Designing a minibinder against an Actinomycetes head-tail adaptor protein

The target was a head-tail adaptor protein from Actinomycetes, or possibly one domain of it.

Target sequence: MDSLVVLRPRMTVDRYSSVEKPDWTLPPERITVPFLVSVQPLSSSEDGPERPAVTTTWRLLTPPGRDLDLRSVDRVEVNGEMTMSVVGDVARYRAGAPGRVHHVRAALERVAG

The binder was a 70-residue minibinder that faced the target with two helices.

Starting design: SALERIRRRFVRFVAEALEWYVREVARSPSARGVRELTEYLVEFLSALVVSFVRDVRREIRRQLRRRFHQ

Co-folded model of the target and the binder:
Amino acid sequence: MDSLVVLRPRMTVDRYSSVEKPDWTLPPERITVPFLVSVQPLSSSEDGPERPAVTTTWRLLTPPGRDLDLRSVDRVEVNGEMTMSVVGDVARYRAGAPGRVHHVRAALERVAG
Amino acid sequence: SALERIRRRFVRFVAEALEWYVREVARSPSARGVRELTEYLVEFLSALVVSFVRDVRREIRRQLRRRFHQ
């Protein structure tokens, strides 16, 4: 199980598209997650020839019954060591009539240097 | 010891996941709902075992590195 900090970027509106986009030139909000999560590798990319960038996809799972306000634009800091970005959508599983979140699942990828 | 802390954490998470599962199954009115809870429980427990093995291997390697100081 791993410690997690959510890095929430400040959003700016792209004046050409009118779409909000993250601005990583500004300091992000750091949101410490008060519970441990599972962050584990799913795969290693070995497609490149000599000196390739190895792309490793990771999976984040919350403990049962824990919700995490994680967004597709966010990055995460794992164990104070690795910074990763969210790949694709964040899956939230809600059960029953109360609409409670049972768990959150996300794919992660290391932020390139 | 660090290995004891790793073991205690693992046991705690297993116990908490099972308690959660029993509670949610008791509240779920449908077979589909129970199936979804079961699939998540299996996924989470599998991830927990992988994390536990990783943590144990890392700790053993750390202890061996201290014995064979470079």

The site on the target combined strand residues, including Q40, R59, L61, Y93, H102, H103 and R105, with loop residues, including M1, D2, L36, T62 to G65, R94 to G96 and R100. All structures and changes in binding were predicted, not measured. Each trial mutated the current lead, which at first was the starting design.

1. Y40→H and E43→N were made together in binder helix 2. All told, the variant was predicted to bind the target far more weakly. Binder Y40 had hydrogen-bonded to the backbone of target T62 and rested against P64 and H103, while binder E43 had formed salt bridges with target R59 and R105. The variant could not be placed reliably. A smaller ring and a lost charge could both have contributed.

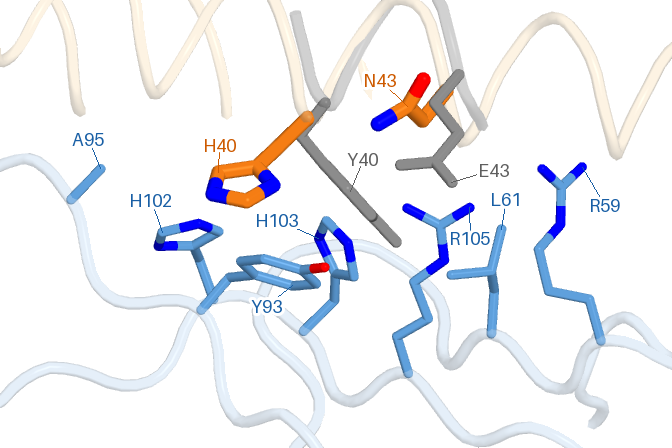
Y40→H and E43→N near target R59, L61, H103 and R105, with old side chains in gray, new ones in orange and target residues in blue. Dashes in these pictures mark polar contacts in a single prediction; the text counts only contacts that most of the models share.

2. E24→L in helix 1 was paired with Y40→F. In predicted binding, this left the binder about on par with the current lead, which was kept. Binder L24 gave up the salt bridge to target R100 but still touched H102. Binder F40, lacking a hydroxyl, lost the bond to target T62 but stayed against P64 and H103. The backbone of binder A47 gained a hydrogen bond to target Q40. The lost polar contacts were apparently either minor or offset.

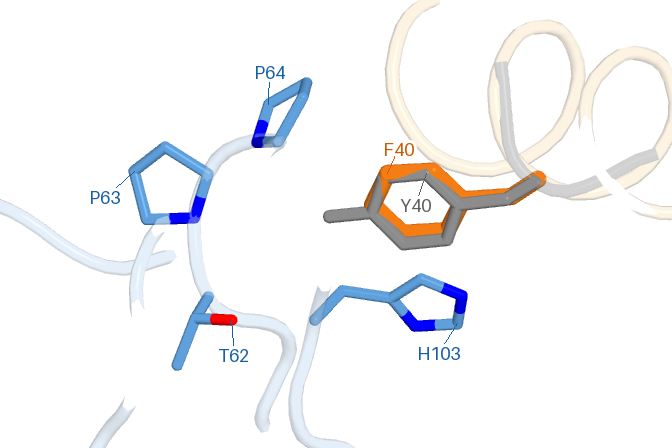
Y40→F beside target T62, P63, P64 and H103.

3. Y40→H alone was computed to be unfavorable for binding. The histidine lay against target Y93 and H103, without the tyrosine's contacts to T62 and P64. Binder E43 gained a hydrogen bond to target H103, and binder F13 lost contact with target P63. A smaller, more polar ring probably covered the nonpolar proline surface less well.

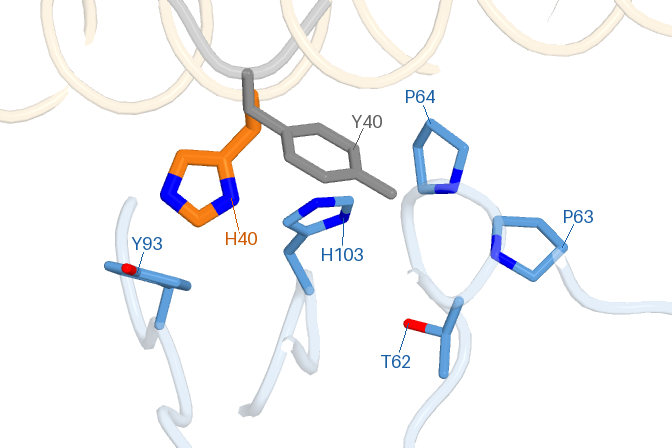
Y40→H among target T62, P64, Y93 and H103.

4. The F44→L variant, altered in helix 2, was predicted to bind the target far more weakly. Binder F44 had sat against target M1, P63 and P64, and with leucine no dependable binding pose emerged. Aromatic faces pack well against proline and methionine, so the smaller aliphatic side chain may have left this patch poorly filled.

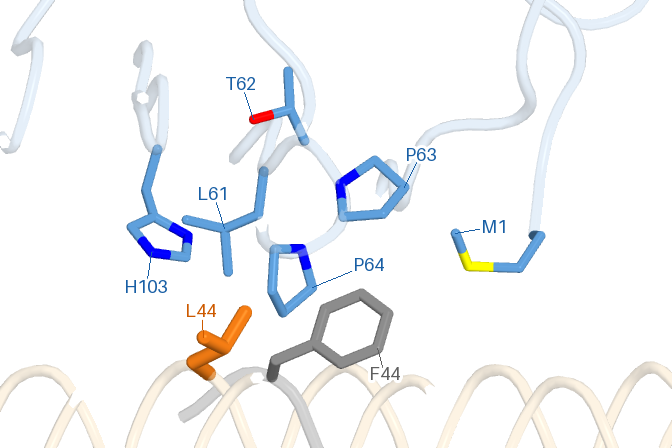
F44→L with target M1, L61, P63 and P64.

5. S46→D in helix 2 made the binder superior to the current lead in modelled binding, and was carried forward. Neither serine nor aspartate kept up a contact with the target, so the contacts did not explain the gain. A longer-range attraction to the target's arginines was one possibility.

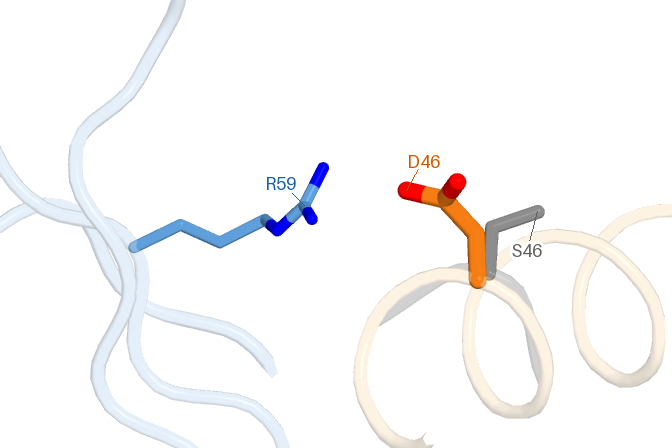
S46→D shown with target R59.

6. E24→D was predicted to be favorable for binding, and joined S46→D in the current lead. The shorter side chain only grazed target R100, where glutamate had made a salt bridge. The backbone of binder A47 gained a hydrogen bond to target Q40, and binder E43 lost its packing against target R59 while keeping the charge pair. The gain may have reflected a small shift in how the binder sat.

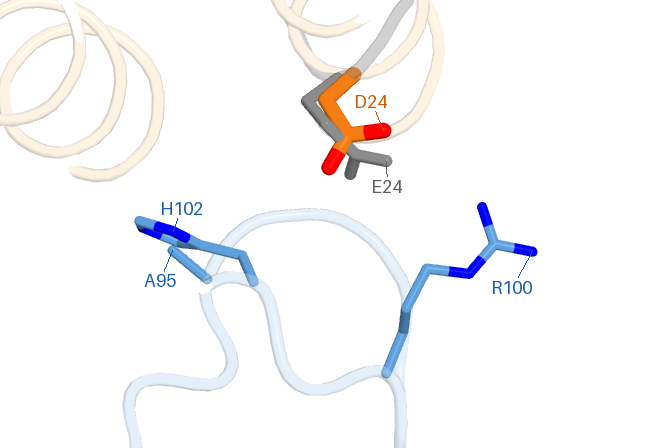
E24→D near target A95, R100 and H102.

7. L48→F and R54→E were combined in helix 2. Overall, the variant was expected to bind far more weakly. Binder L48 had touched target M1, and binder R54 had formed a salt bridge with target D2. The new pose was uncertain. Glutamate may have repelled D2, or phenylalanine may have crowded M1, but neither mutation was tried alone.

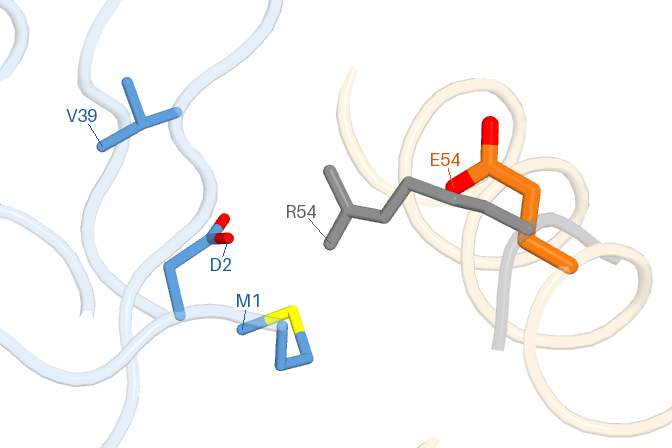
R54→E near target M1, D2 and V39.

8. F44→W made the binder inferior to the current lead in predicted binding. Tryptophan kept the contacts with target M1, L61, P63 and P64 and added S38 and T62, while binder S51 gained packing against target M1. However, binder R9 parted from target L36, and binder Y40 from target H102. The larger ring seemed to gain its contacts at a cost elsewhere in this design.

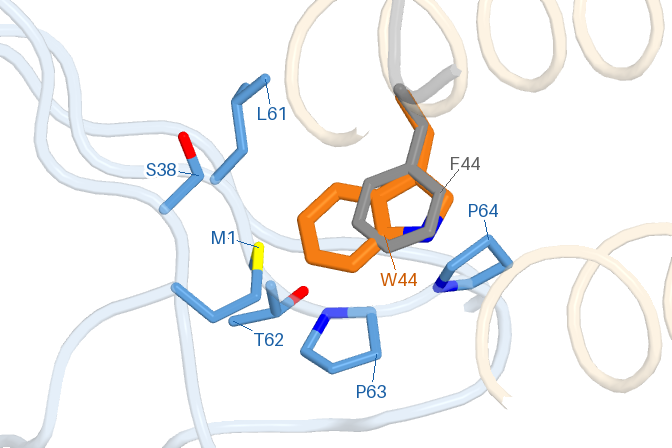
F44→W among target M1, S38, L61, T62, P63 and P64.

9. D24→I was modelled as unfavorable for binding. Aspartate had only brushed target R100, and isoleucine made no lasting contact. Binder L37 and Y40 both lost their packing against target H102, and the bond from binder A47 to target Q40 disappeared. Position 24 again appeared to act indirectly, through the seating of helix 2.

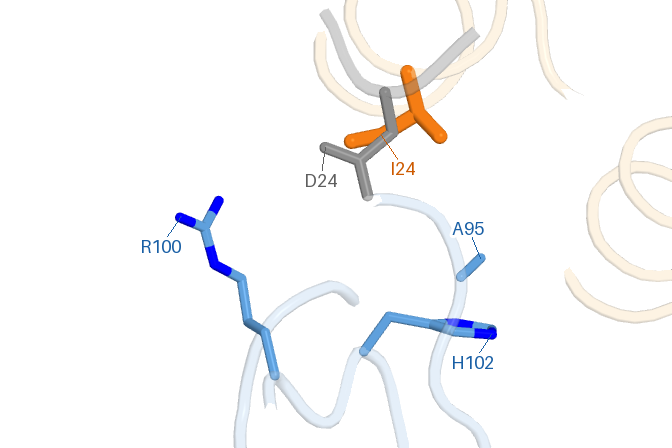
D24→I near target A95, R100 and H102.

10. S28→Y, in a binder loop, came with E43→D. All told, predicted binding was about the same, and the current lead stayed. Binder Y28 traded serine's hydrogen bonds to the backbone of target G96 and A97 for packing against A95 and G96. Binder D43 kept the salt bridges to target R59 and R105 but no longer reached L61. Among other shifts, binder D24 gained a hydrogen bond to target H102, and binder A47 lost its bond to target Q40. Charge seemed to matter more than length at position 43, although the two mutations could have offset each other.

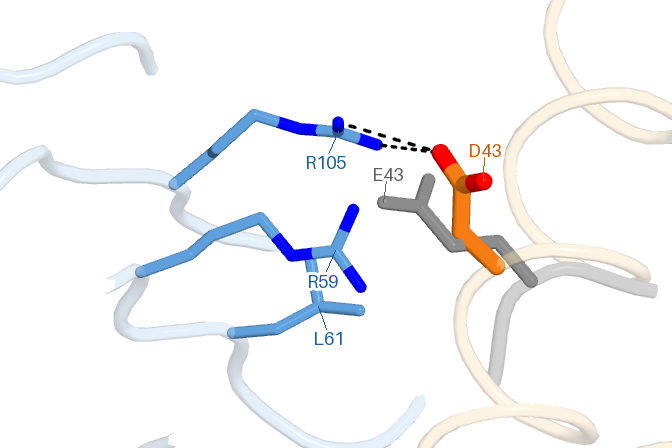
E43→D beside target R59, L61 and R105.

11. A17→M in helix 1 and A47→P in helix 2 left the binder far inferior to the current lead in computed binding. Binder A17 had made only glancing contact with target P64, and the backbone of binder A47 had bonded to target Q40. No trustworthy pose was found. Proline may have distorted the helix at the interface, though crowding by methionine could not be excluded.

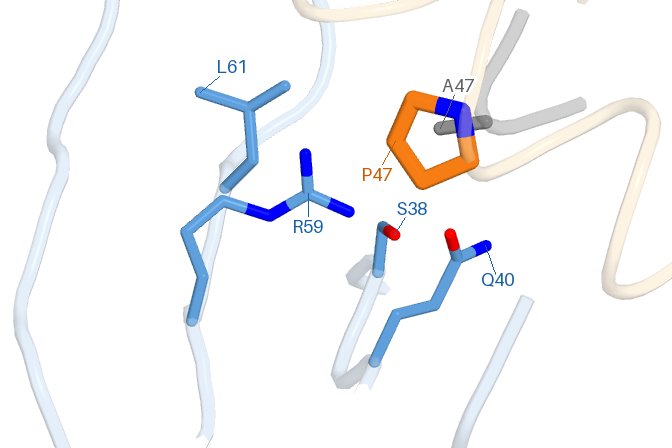
A47→P, with the variant laid onto the earlier design's pose, near target S38, Q40, R59 and L61.

12. Y40→F alone was predicted to be roughly neutral for binding, and was not kept. Phenylalanine stayed against target P64 and H103, but lost the hydrogen bond to T62 and the contacts with L61 and H102. This suggested that the six-membered ring supplied most of the tyrosine's value, and the hydroxyl little.

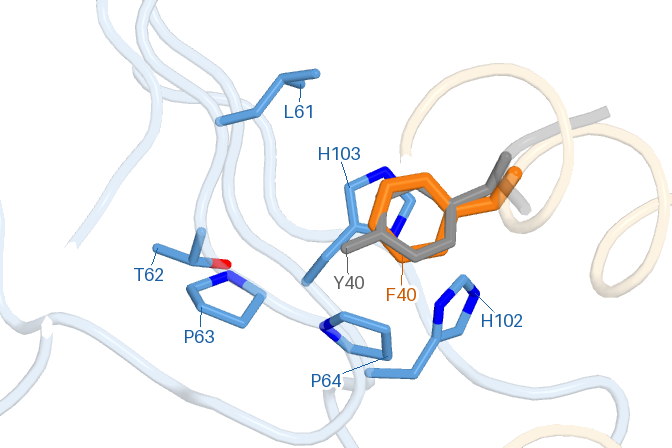
Y40→F among target L61, T62, P64, H102 and H103.

13. With A47→L and D55→L, both in helix 2, the variant was predicted to bind far more weakly. Binder A47 had lain close enough to target Q40 to bond through its backbone, whereas binder D55 had scarcely reached target M1. The variant had no reliable placement. Leucine may have been too bulky at position 47, but the effect of D55→L was not separated out.

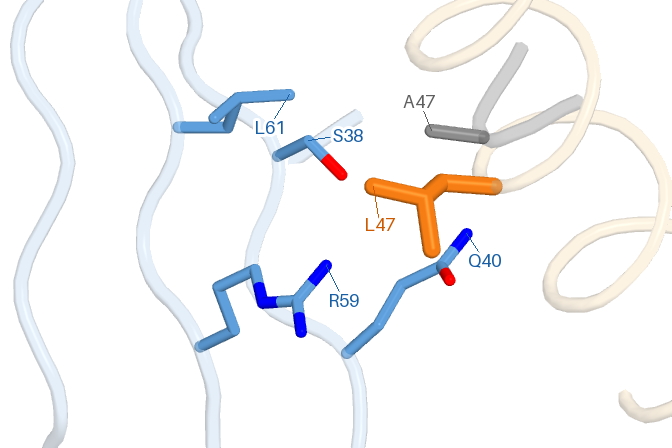
A47→L near target S38, Q40, R59 and L61.

14. E43→R made the binder far inferior to the current lead in terms of predicted binding. The arginine packed against target R59 and L61, but put a positive charge beside R59 and R105, where glutamate had formed salt bridges. The bond from binder A47 to target Q40 was also lost. Turning attraction into repulsion was the likely cause.

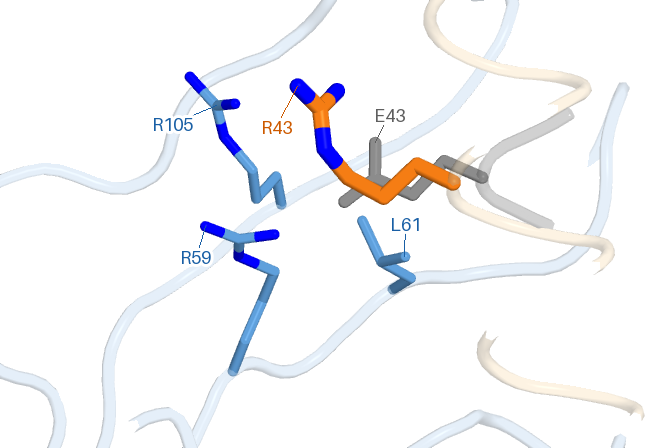
E43→R beside target R59, L61 and R105.

15. Y40→H, now in a binder carrying D24 and D46, was computed to be strongly unfavorable for binding. Histidine touched target Y93 and H103 and hydrogen-bonded to the latter, but abandoned L61, T62, P64 and H102. Binder W20 gained contact with target G65. As in trial 3, the new contacts apparently could not make up for leaving target P64, which both tyrosine and phenylalanine had covered.

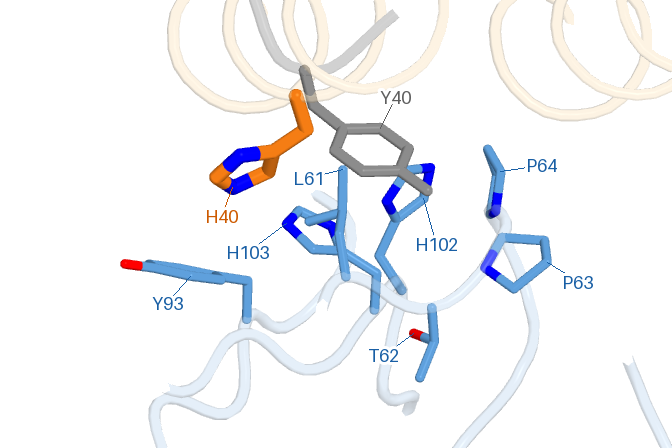
Y40→H among target L61, T62, P64, Y93, H102 and H103.

16. F13→R in helix 1 was combined with F44→W. All told, the variant was predicted to bind more strongly, and it became the current lead. Binder R13 kept phenylalanine's contact with target M1 but not L36, and binder W44 added target T62 to M1, L61, P63 and P64. Binder E36 newly packed against target Y93 and hydrogen-bonded to H102 and the backbone of A95. Binder R9 lost target L36, and binder L48 lost target M1. Since F44→W alone had set back the same design, F13→R made the difference in its presence, perhaps because flexible arginine accommodated the larger ring. Whether F13→R would help alone was not tested.

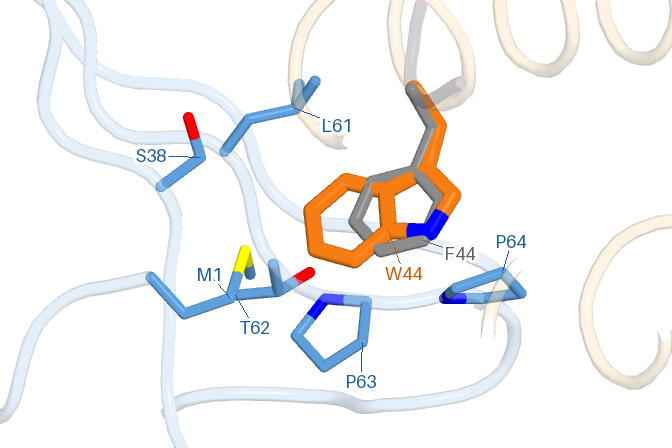
F44→W with target M1, S38, L61, T62, P63 and P64.

The best design overall came from trial 16 and carried F13→R, E24→D, F44→W and S46→D. It was predicted to bind far better than the starting design, and its interface was modelled with confidence.

Final design: SALERIRRRFVRRVAEALEWYVRDVARSPSARGVRELTEYLVEWLDALVVSFVRDVRREIRRQLRRRFHQ

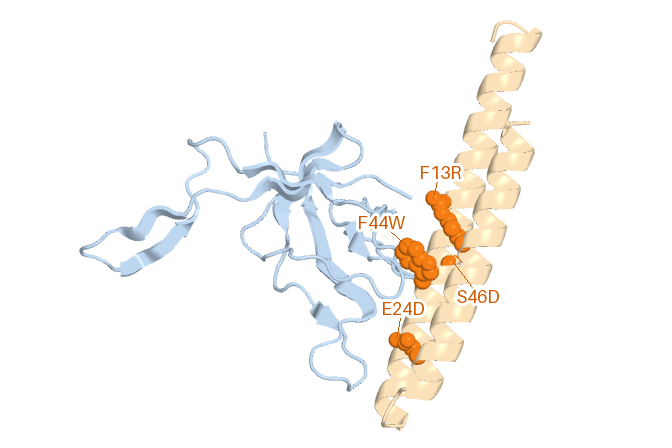
The whole final complex, with the target in pale blue, the binder in pale orange and the side chains that differ from the start as orange spheres.

The predictions favored an interface carried mainly by binder helix 2. Position 40 did best with tyrosine or phenylalanine against target P64 and H103. Position 43 called for an acid facing target R59 and R105. Position 44 called for an aromatic ring over target M1, P63 and P64, with tryptophan an improvement only alongside binder R13. Aspartate was favored at binder positions 24 and 46, despite little direct contact.

Around this core, the final model placed binder W20, E36 and L37 against target H102, the small binder A47 against target Q40, and binder R54 against target D2, although no single mutation tested these residues. The predictions argued against histidine at binder position 40, arginine at 43, leucine at 44 and isoleucine in place of D24. Less certainly, because the evidence came from paired mutations, they also argued against proline or a bulky side chain at 47 and an acid at 54.